# Mutating an antibody Fv against a 4Fe-4S dicluster protein

A glutamate projects from a helix of the target, a 4Fe-4S dicluster domain-containing protein from a Synergistaceae bacterium, and meets arginines of the starting antibody Fv. All structures and binding changes here are computed predictions, not measurements.

Target sequence: MGLFKGSTEKNVEVDSEKCRGCGACLEVCPRGALEQGEEMNSRGFTPVRAAHPEKCVRCGLCAVLCPEKAIRMRK

Starting Fv: VH: QVQLQQPGAELVKPGASVKLSCKASGYTFLLNRFHWVKQRPGRGLEWIGRILPLNDVTKYNEKFKSKATLTVDKPSSTAYMQLSSLTSEDSAVYYCARTPIVTPDRDFYWGQGTTLTVSS VL: QAVVTQESALTTSPGETVTLTCRSSTGAITNSHFVNWVQEKPDHLFTGLIGGTSNRVPGVPARFSGSLIGDKAALTITGAQTEDEAIYFCALQYNRLYVFGGGTKLTVL

Backbone model:
Amino acid sequence: MGLFKGSTEKNVEVDSEKCRGCGACLEVCPRGALEQGEEMNSRGFTPVRAAHPEKCVRCGLCAVLCPEKAIRMRK
Amino acid sequence: QVQLQQPGAELVKPGASVKLSCKASGYTFLLNRFHWVKQRPGRGLEWIGRILPLNDVTKYNEKFKSKATLTVDKPSSTAYMQLSSLTSEDSAVYYCARTPIVTPDRDFYWGQGTTLTVSS
Amino acid sequence: QAVVTQESALTTSPGETVTLTCRSSTGAITNSHFVNWVQEKPDHLFTGLIGGTSNRVPGVPARFSGSLIGDKAALTITGAQTEDEAIYFCALQYNRLYVFGGGTKLTVL
């Protein structure tokens, strides 16, 4: 029953283990699809999250600018 | 090696506004954040704010929100800070500095500063 | 609002190892604070030394290193030289805001 609610494809995905939480993607995203996360990864960083993936318009700017290559555009 | 270029000094009257400039060299202007920092003797460094030329998005230290306005001119690769309603408390050295967006280490690269004197 | 605290002054001698520290009022400093260390020499000459807690800015001598020690950030100068006499600031990032420490005056005698 809840599966239909979760069937929306994520337009953007963050690899939490690659991310250093630098915030560059938060600064450049025009739609607010990403947020600073609060949970530490195994590298000691607090990665960003795709908190509002439905707001993503798949412009790719965050992925291009990510120094850790932690962001992917999804179909 | 190309650096951030700032005028050495500005002399202005109380109550006026001034627009301080920071000219960047090179083709990476859009790939940097431009920060402004105030230094007074005995007061250390105060971060004023930063601007991204890529999308004109700004972030300010709350203390400076009513004093400073950050802009960029992309064709000239120049960042600007306008300071309004000047008083003697605004007399300081003002630095621009940049941090590259795409580097993970956020290295600061500093201009040489502009000495602003607010005097009648 | 975060307050960043540094030793006000330290004295060392040429060849000695000295460690400057940086503490945050909000708790332990982590890699997510992206600690920067900046050197100020006379005539307002600012040079970035360390970014991202421990990474030397290109061109900075190898005697400068950055680290986390306990809940503090640290700048270590291994084999201090007389030209290292300067004021050293740390800067921390909080939610894309920057806060500088008060600076440490290092004297090399």

Numbering is sequential along each chain. Binder residues are labelled heavy or light, and unlabelled residues belong to the target.

The glutamate, E27, forms salt bridges with heavy R33 and heavy R50. The heavy chain also covers hydrophobic V28, L61 and L65, while the light chain meets the loops bearing R20 to C22, F45 and T46. Each candidate is built on the incumbent, the best design so far, and its mutations carry forward only if it improves on that design.

## 1. Heavy R33Y, L54F, D105Y; light F34L

Judged against the starting design, these mutations diminish predicted binding. The tyrosines give up the salt bridges to E27 and R20, and light L34 keeps C22 but loses R20 and G21. Heavy F54 preserves the leucine's contacts. No single loss can be blamed.

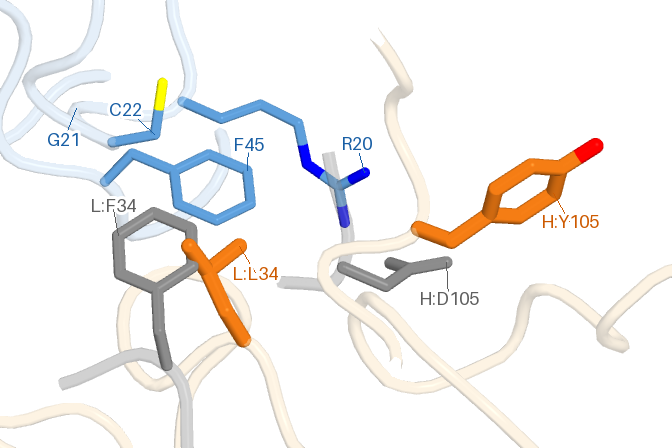
Light F34L and heavy D105Y, with old side chains gray, new ones orange, and target R20, G21, C22 and F45 blue. Only one of the repeated predictions is pictured each time, with dashes for its possible hydrogen bonds; the discussion ignores those that don't recur across predictions.

## 2. Light N31D, S32A

With this pair, predicted binding worsens. Light D31 still lies against F45, but light A32 loses the serine's hydrogen bonding to T46. The missing hydroxyl is a plausible cause.

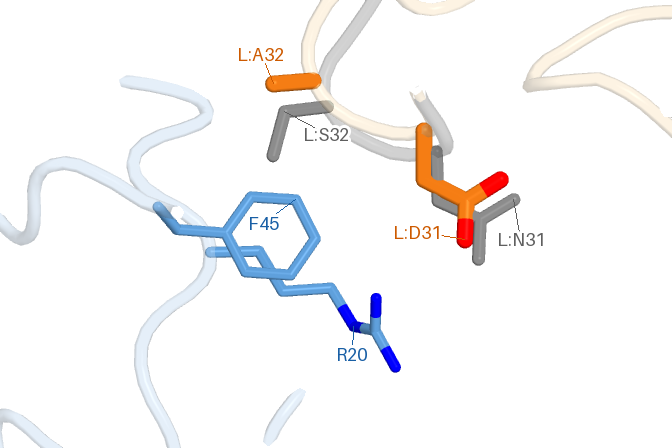
Light N31D and S32A near target R20 and F45, with the old binder overlaid on the new pose.

## 3. Heavy D105L; light F34S

These mutations make modelled binding about the same. The R20 salt bridge and the aromatic cover over R20 to C22 both disappear. The Fv shifts, however, bringing heavy L52 to V28 and heavy N55 to L61, which may compensate.

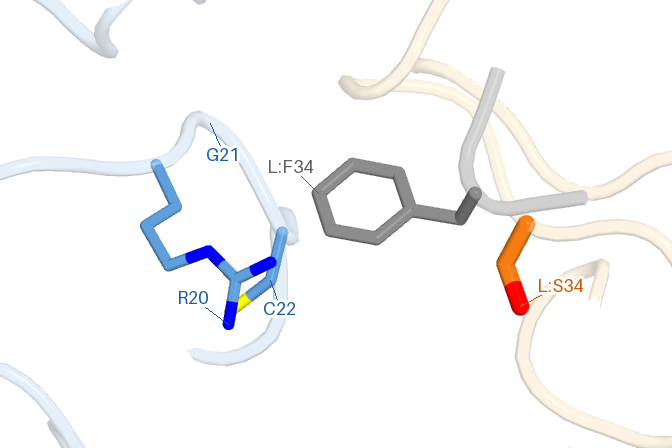
Light F34S with target R20, G21 and C22.

## 4. Heavy R33Y, L54F

Following these mutations, the target is expected to be bound about as well as by the incumbent. Heavy Y33 rests against E27 without a salt bridge, and heavy F54 keeps V28 but leaves L61. The charge at heavy 33 appears dispensable here, perhaps because heavy R50 still pairs with E27.

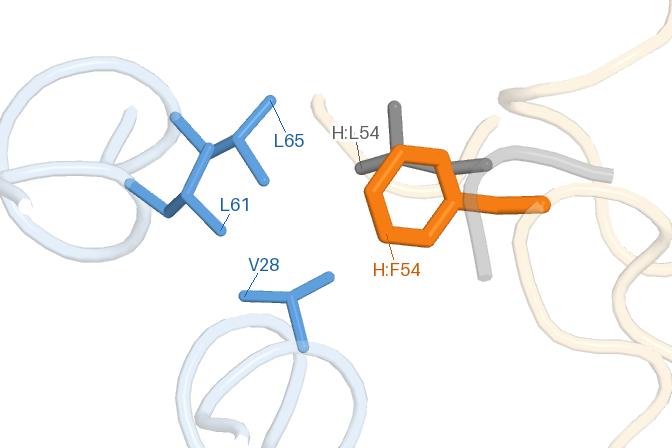
Heavy L54F with target V28, L61 and L65.

## 5. Heavy N55L, T99S, I101L; light F34Y

This set confers improved predicted binding and becomes the incumbent. Heavy L55 trades a hydrogen bond to the E27 backbone for nonpolar contact with V28 and L61. Heavy L101 settles against L65, which isoleucine only grazes, and light Y34 adds a hydrogen bond to the R20 backbone. Heavy 99 stays out of contact. Better hydrophobic coverage and the added hydroxyl may both contribute, but neither is isolated.

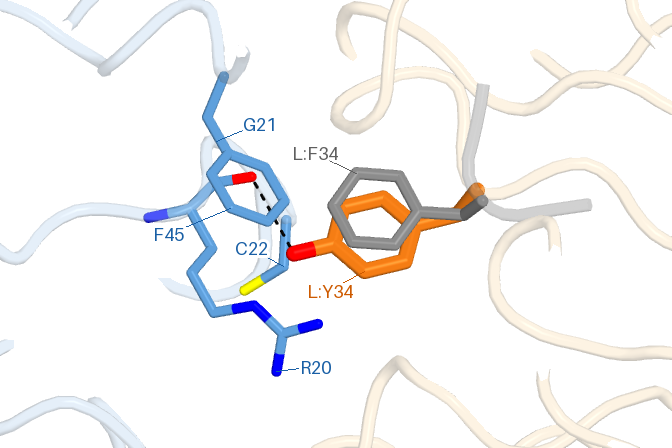
Light F34Y with target R20, G21, C22 and F45.

## 6. Heavy P104W; light S32P

Predicted binding worsens sharply with this pair. The tryptophan extends proline's reach to R20 and E68, but heavy D105 loses its R20 salt bridge. Light P32, having neither hydroxyl nor amide hydrogen, forfeits the hydrogen bonds to the R20 and T46 backbones. Added bulk seems a poor substitute for these polar links.

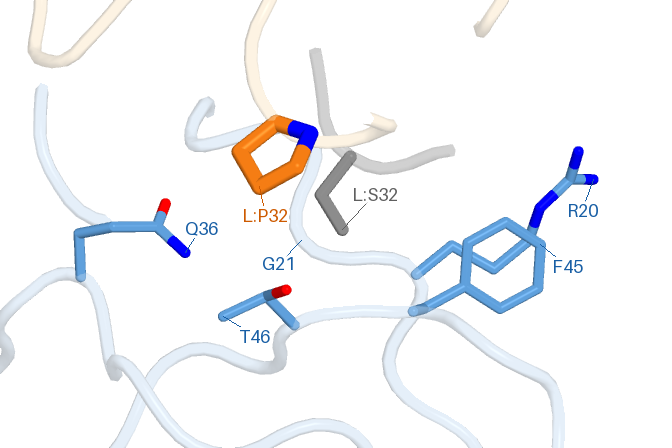
Light S32P with target R20, G21, F45 and T46.

## 7. Heavy V57N, V102T

These mutations make predicted binding stronger, and both join the incumbent. Heavy N57 hydrogen-bonds to the backbone of E27, a residue that valine merely brushes, while heavy T102 keeps valine's contact with L65. The new amide may replace the bond surrendered by heavy N55L, although the pair's effects are not separated.

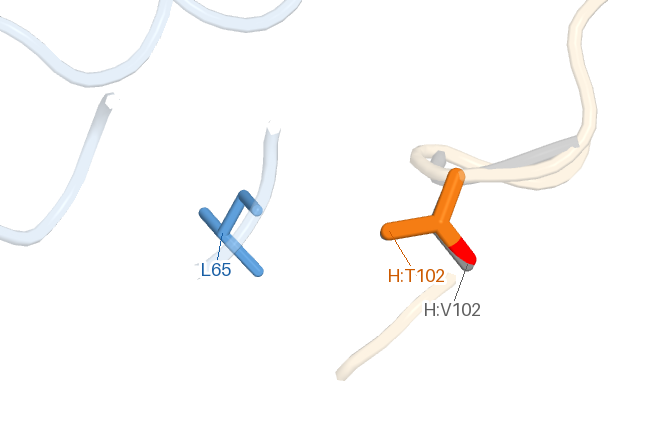
Heavy V102T with target L65.

## 8. Heavy T28D, S99T

Against the new incumbent, this pair greatly diminishes computed binding. Neither position holds the target before or after, so direct contacts do not explain the result. Heavy L55 leaves L61 and heavy T102 leaves L65, suggesting an indirect effect on loop shape.

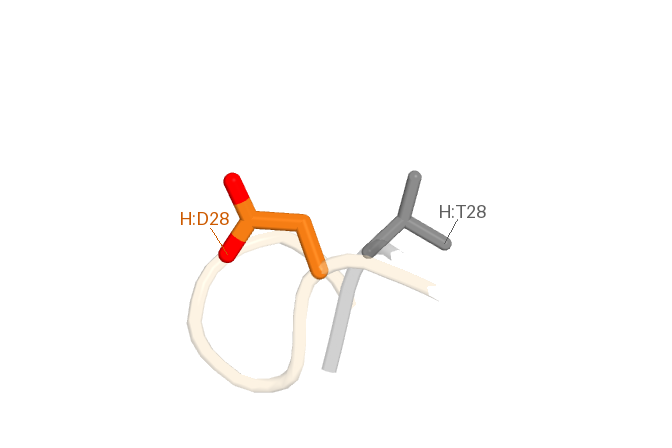
Heavy T28D, with no target residue near enough to draw.

## 9. Heavy R50N; light Y34D, Y94S, R96L

The predicted verdict on this set is much worse binding. The replaced residues supply an E27 salt bridge, hydrogen bonds to the R20 and G37 backbones, and contact with L26. The candidate cannot be placed reliably on the target, so its new contacts are unknown.

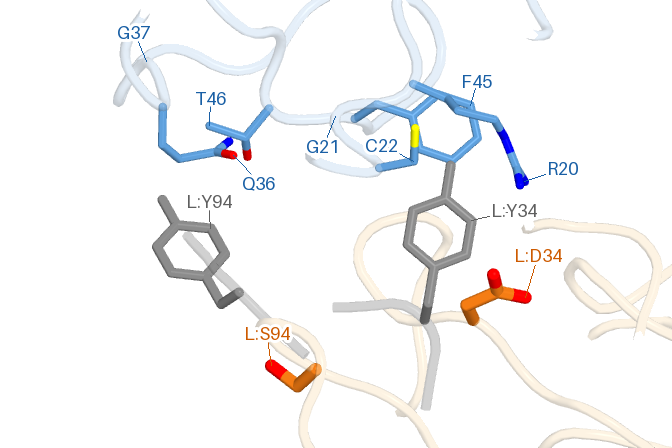
Light Y34D and Y94S with target R20, C22, Q36 and G37.

## 10. Heavy R33L, L55Y; light S32Y, Y94Q

These mutations make modelled binding far weaker. Heavy L33 cannot form the E27 salt bridge, and heavy Y55 exchanges L61 for P30. Light Y32 loses the serine's hydrogen bonds, and light Q94 releases Q36 and G37. Losses across both chains probably add up.

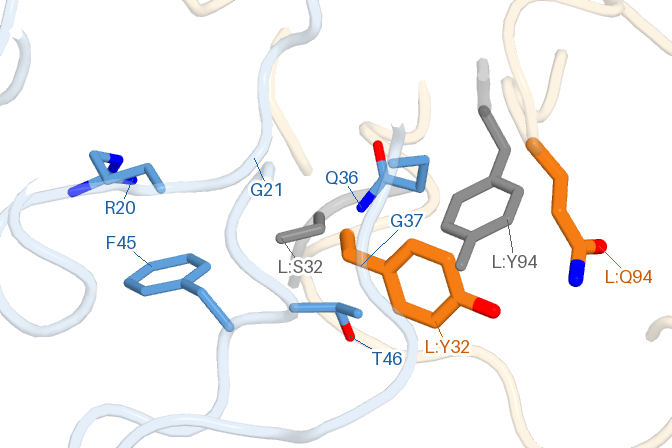
Light S32Y and Y94Q with target R20, Q36, G37 and T46.

## 11. Heavy R33N, L52M; light Y94L, R96K

After these mutations, the target is expected to be bound far less well. They replace side chains that meet L26, E27, Q36 and G37, along with a leucine that skims V28. No dependable arrangement of the complex emerges, so the decline cannot be traced to particular contacts.

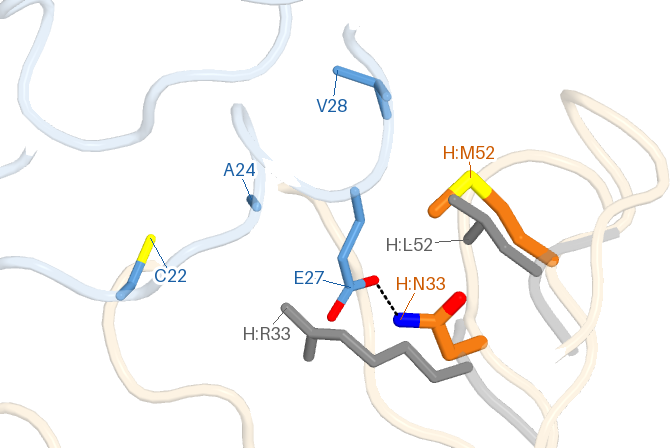
Heavy R33N and L52M with target A24, E27 and V28.

## 12. Heavy R50Y, L101P, T102S; light S32K

Relative to the incumbent, this set confers much poorer predicted binding. Heavy Y50 offers E27 a hydrogen bond in place of a salt bridge, heavy P101 and heavy S102 largely withdraw from L65, and light K32 loses the bonds to R20 and T46. The Fv moves and light R96 pairs with E27, apparently without making up the difference.

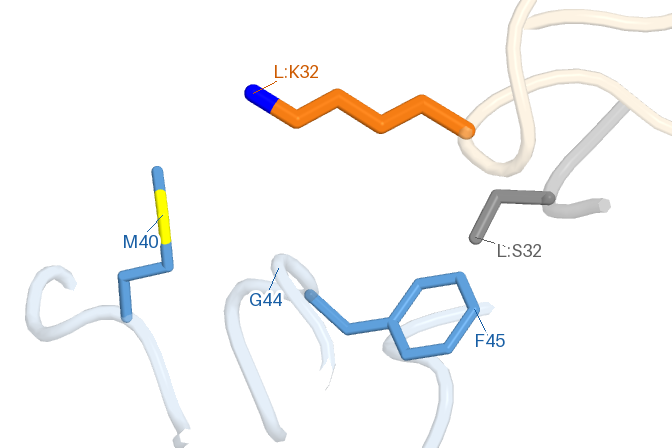
Light S32K near target M40, G44 and F45, with the old binder overlaid on the new pose.

## 13. Heavy R50E, T102P; light Y34D, Y94K

Computed binding worsens greatly with these mutations. Heavy E50 puts a negative charge beside E27, likely turning attraction into repulsion. Light D34 and light K94 keep none of the tyrosines' contacts, and the Fv is displaced, although heavy P102 still meets L65.

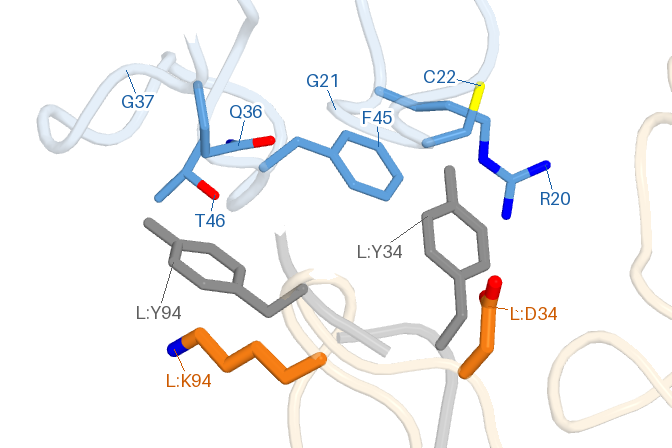
Light Y34D and Y94K with target R20, C22, Q36 and G37.

## 14. Light N55T, Q93R

This pair makes predicted binding much weaker. Light 55 stays clear of the target, while light R93 keeps glutamine's bond to the C22 backbone and also reaches that of G21. However, heavy D105 parts from R20 and positively charged heavy R106 approaches it, so unfavorable electrostatics may outweigh the local gain.

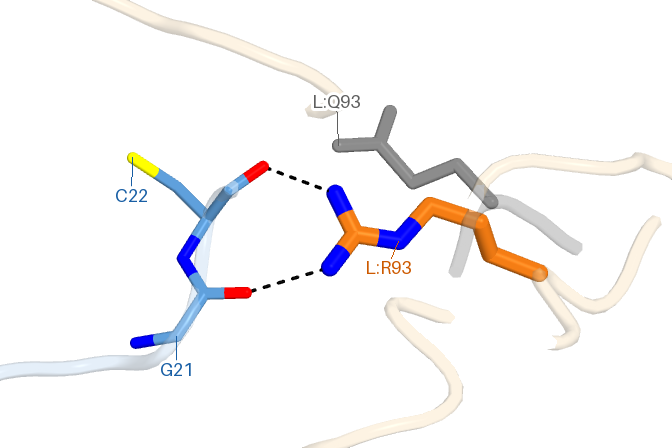
Light Q93R with target G21 and C22.

## 15. Heavy L54F, L55N

Following these mutations, the target is predicted to be held far more weakly. Heavy F54 moves from L65 to L61. Heavy N55 abandons V28 and L61 for the E27 backbone, to which heavy N57 no longer bonds. Since heavy L54F is tolerated in candidate 4, the reversion is the likelier cause, though the backgrounds differ.

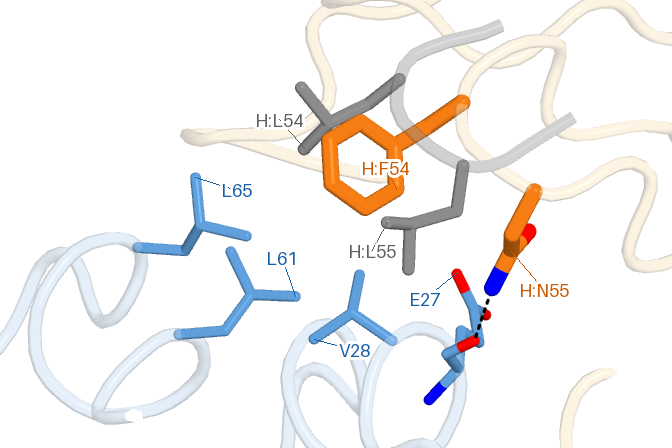
Heavy L55N and L54F with target E27, V28, L61 and L65.

## 16. Heavy L31M, L55W

Compared with the incumbent, this pair sharply reduces modelled binding. Heavy 31 remains at the fringe of L65. Heavy W55 keeps V28 and L61, adds P30 and bonds to the V28 backbone, yet heavy L101 loses A24 and heavy T102 loses L65. The large ring may gain its contacts by unseating the neighboring loop.

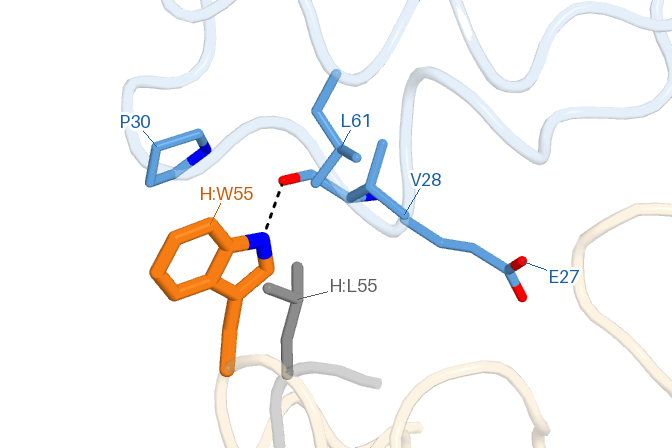
Heavy L55W with target E27, V28, P30 and L61.

## 17. Heavy T102V, R106N; light V35A, Y98W

The prediction for this set is much worse binding. Heavy V102 still meets L65, and the other positions make marginal contact at most, before or after, so local contacts explain little. Elsewhere, heavy L55 loses L61 and light S32 loses R20 and G21, hinting at indirect effects.

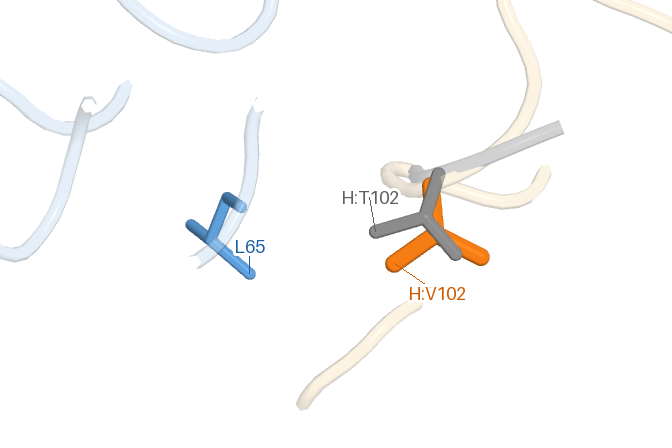
Heavy T102V with target L65.

## 18. Heavy L31Y, D105W; light T30S, N31T

These mutations make computed binding far weaker. Heavy Y31 closes on L65 and light T31 gains a hydrogen bond to the G44 backbone, while light S30 sheds only faint contacts. Heavy W105 loses the salt bridge to R20, and light S32 its bond to that residue's backbone. Because candidate 3 tolerates losing the bridge, the wider disturbance may matter more.

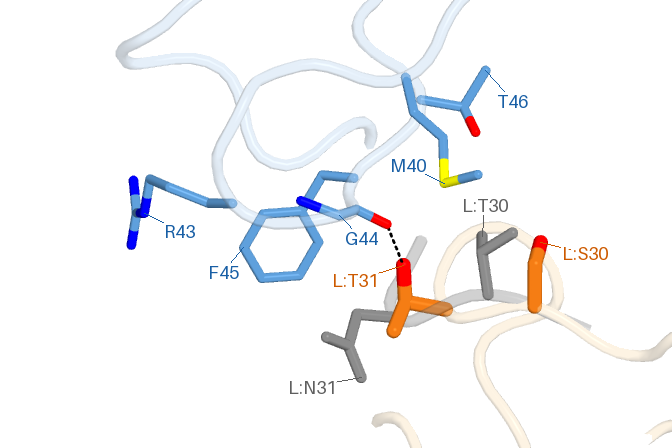
Light N31T and T30S with target M40, G44, F45 and T46.

## The final design and what the predictions favor

Candidate 7 is the best overall, carrying heavy N55L, V57N, T99S, I101L and V102T, and light F34Y. Its predicted binding is far better than that of the start, and its interface is modelled with moderate confidence.

Final Fv: VH: QVQLQQPGAELVKPGASVKLSCKASGYTFLLNRFHWVKQRPGRGLEWIGRILPLLDNTKYNEKFKSKATLTVDKPSSTAYMQLSSLTSEDSAVYYCARSPLTTPDRDFYWGQGTTLTVSS VL: QAVVTQESALTTSPGETVTLTCRSSTGAITNSHYVNWVQEKPDHLFTGLIGGTSNRVPGVPARFSGSLIGDKAALTITGAQTEDEAIYFCALQYNRLYVFGGGTKLTVL

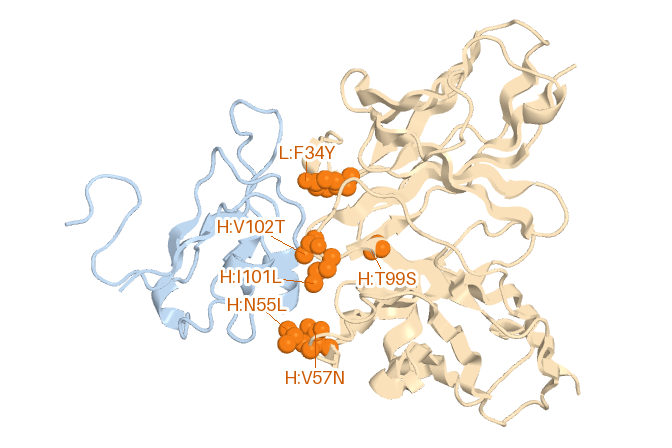
The final complex, with the target pale blue, the binder pale orange and side chains that differ from the start as orange spheres.

Every candidate combines mutations, so preferences at single positions are inferences. Around E27, the predictions favor arginine at heavy 50, supported by the more replaceable heavy R33, and an amide at heavy 57 to reach the backbone. Over A24, V28, L61 and L65, they favor medium-sized aliphatic side chains, namely leucines at heavy 55 and 101, with threonine alongside at heavy 102.

The target's loops offer backbone hydrogen bonds, which suit a small serine at light 32, glutamine at light 93 and tyrosines at light 34 and 94. Heavy D105 complements R20, although its salt bridge is not always needed.

The predictions disfavor negative charge facing E27, extra positive charge near R20, large aromatics at heavy 55, and every tested replacement of heavy R50, light S32 or light Y94. Even positions outside the interface merit caution. The favored binder covers the hydrophobic helical surface while keeping its light chain hydrogen-bonded to the loops.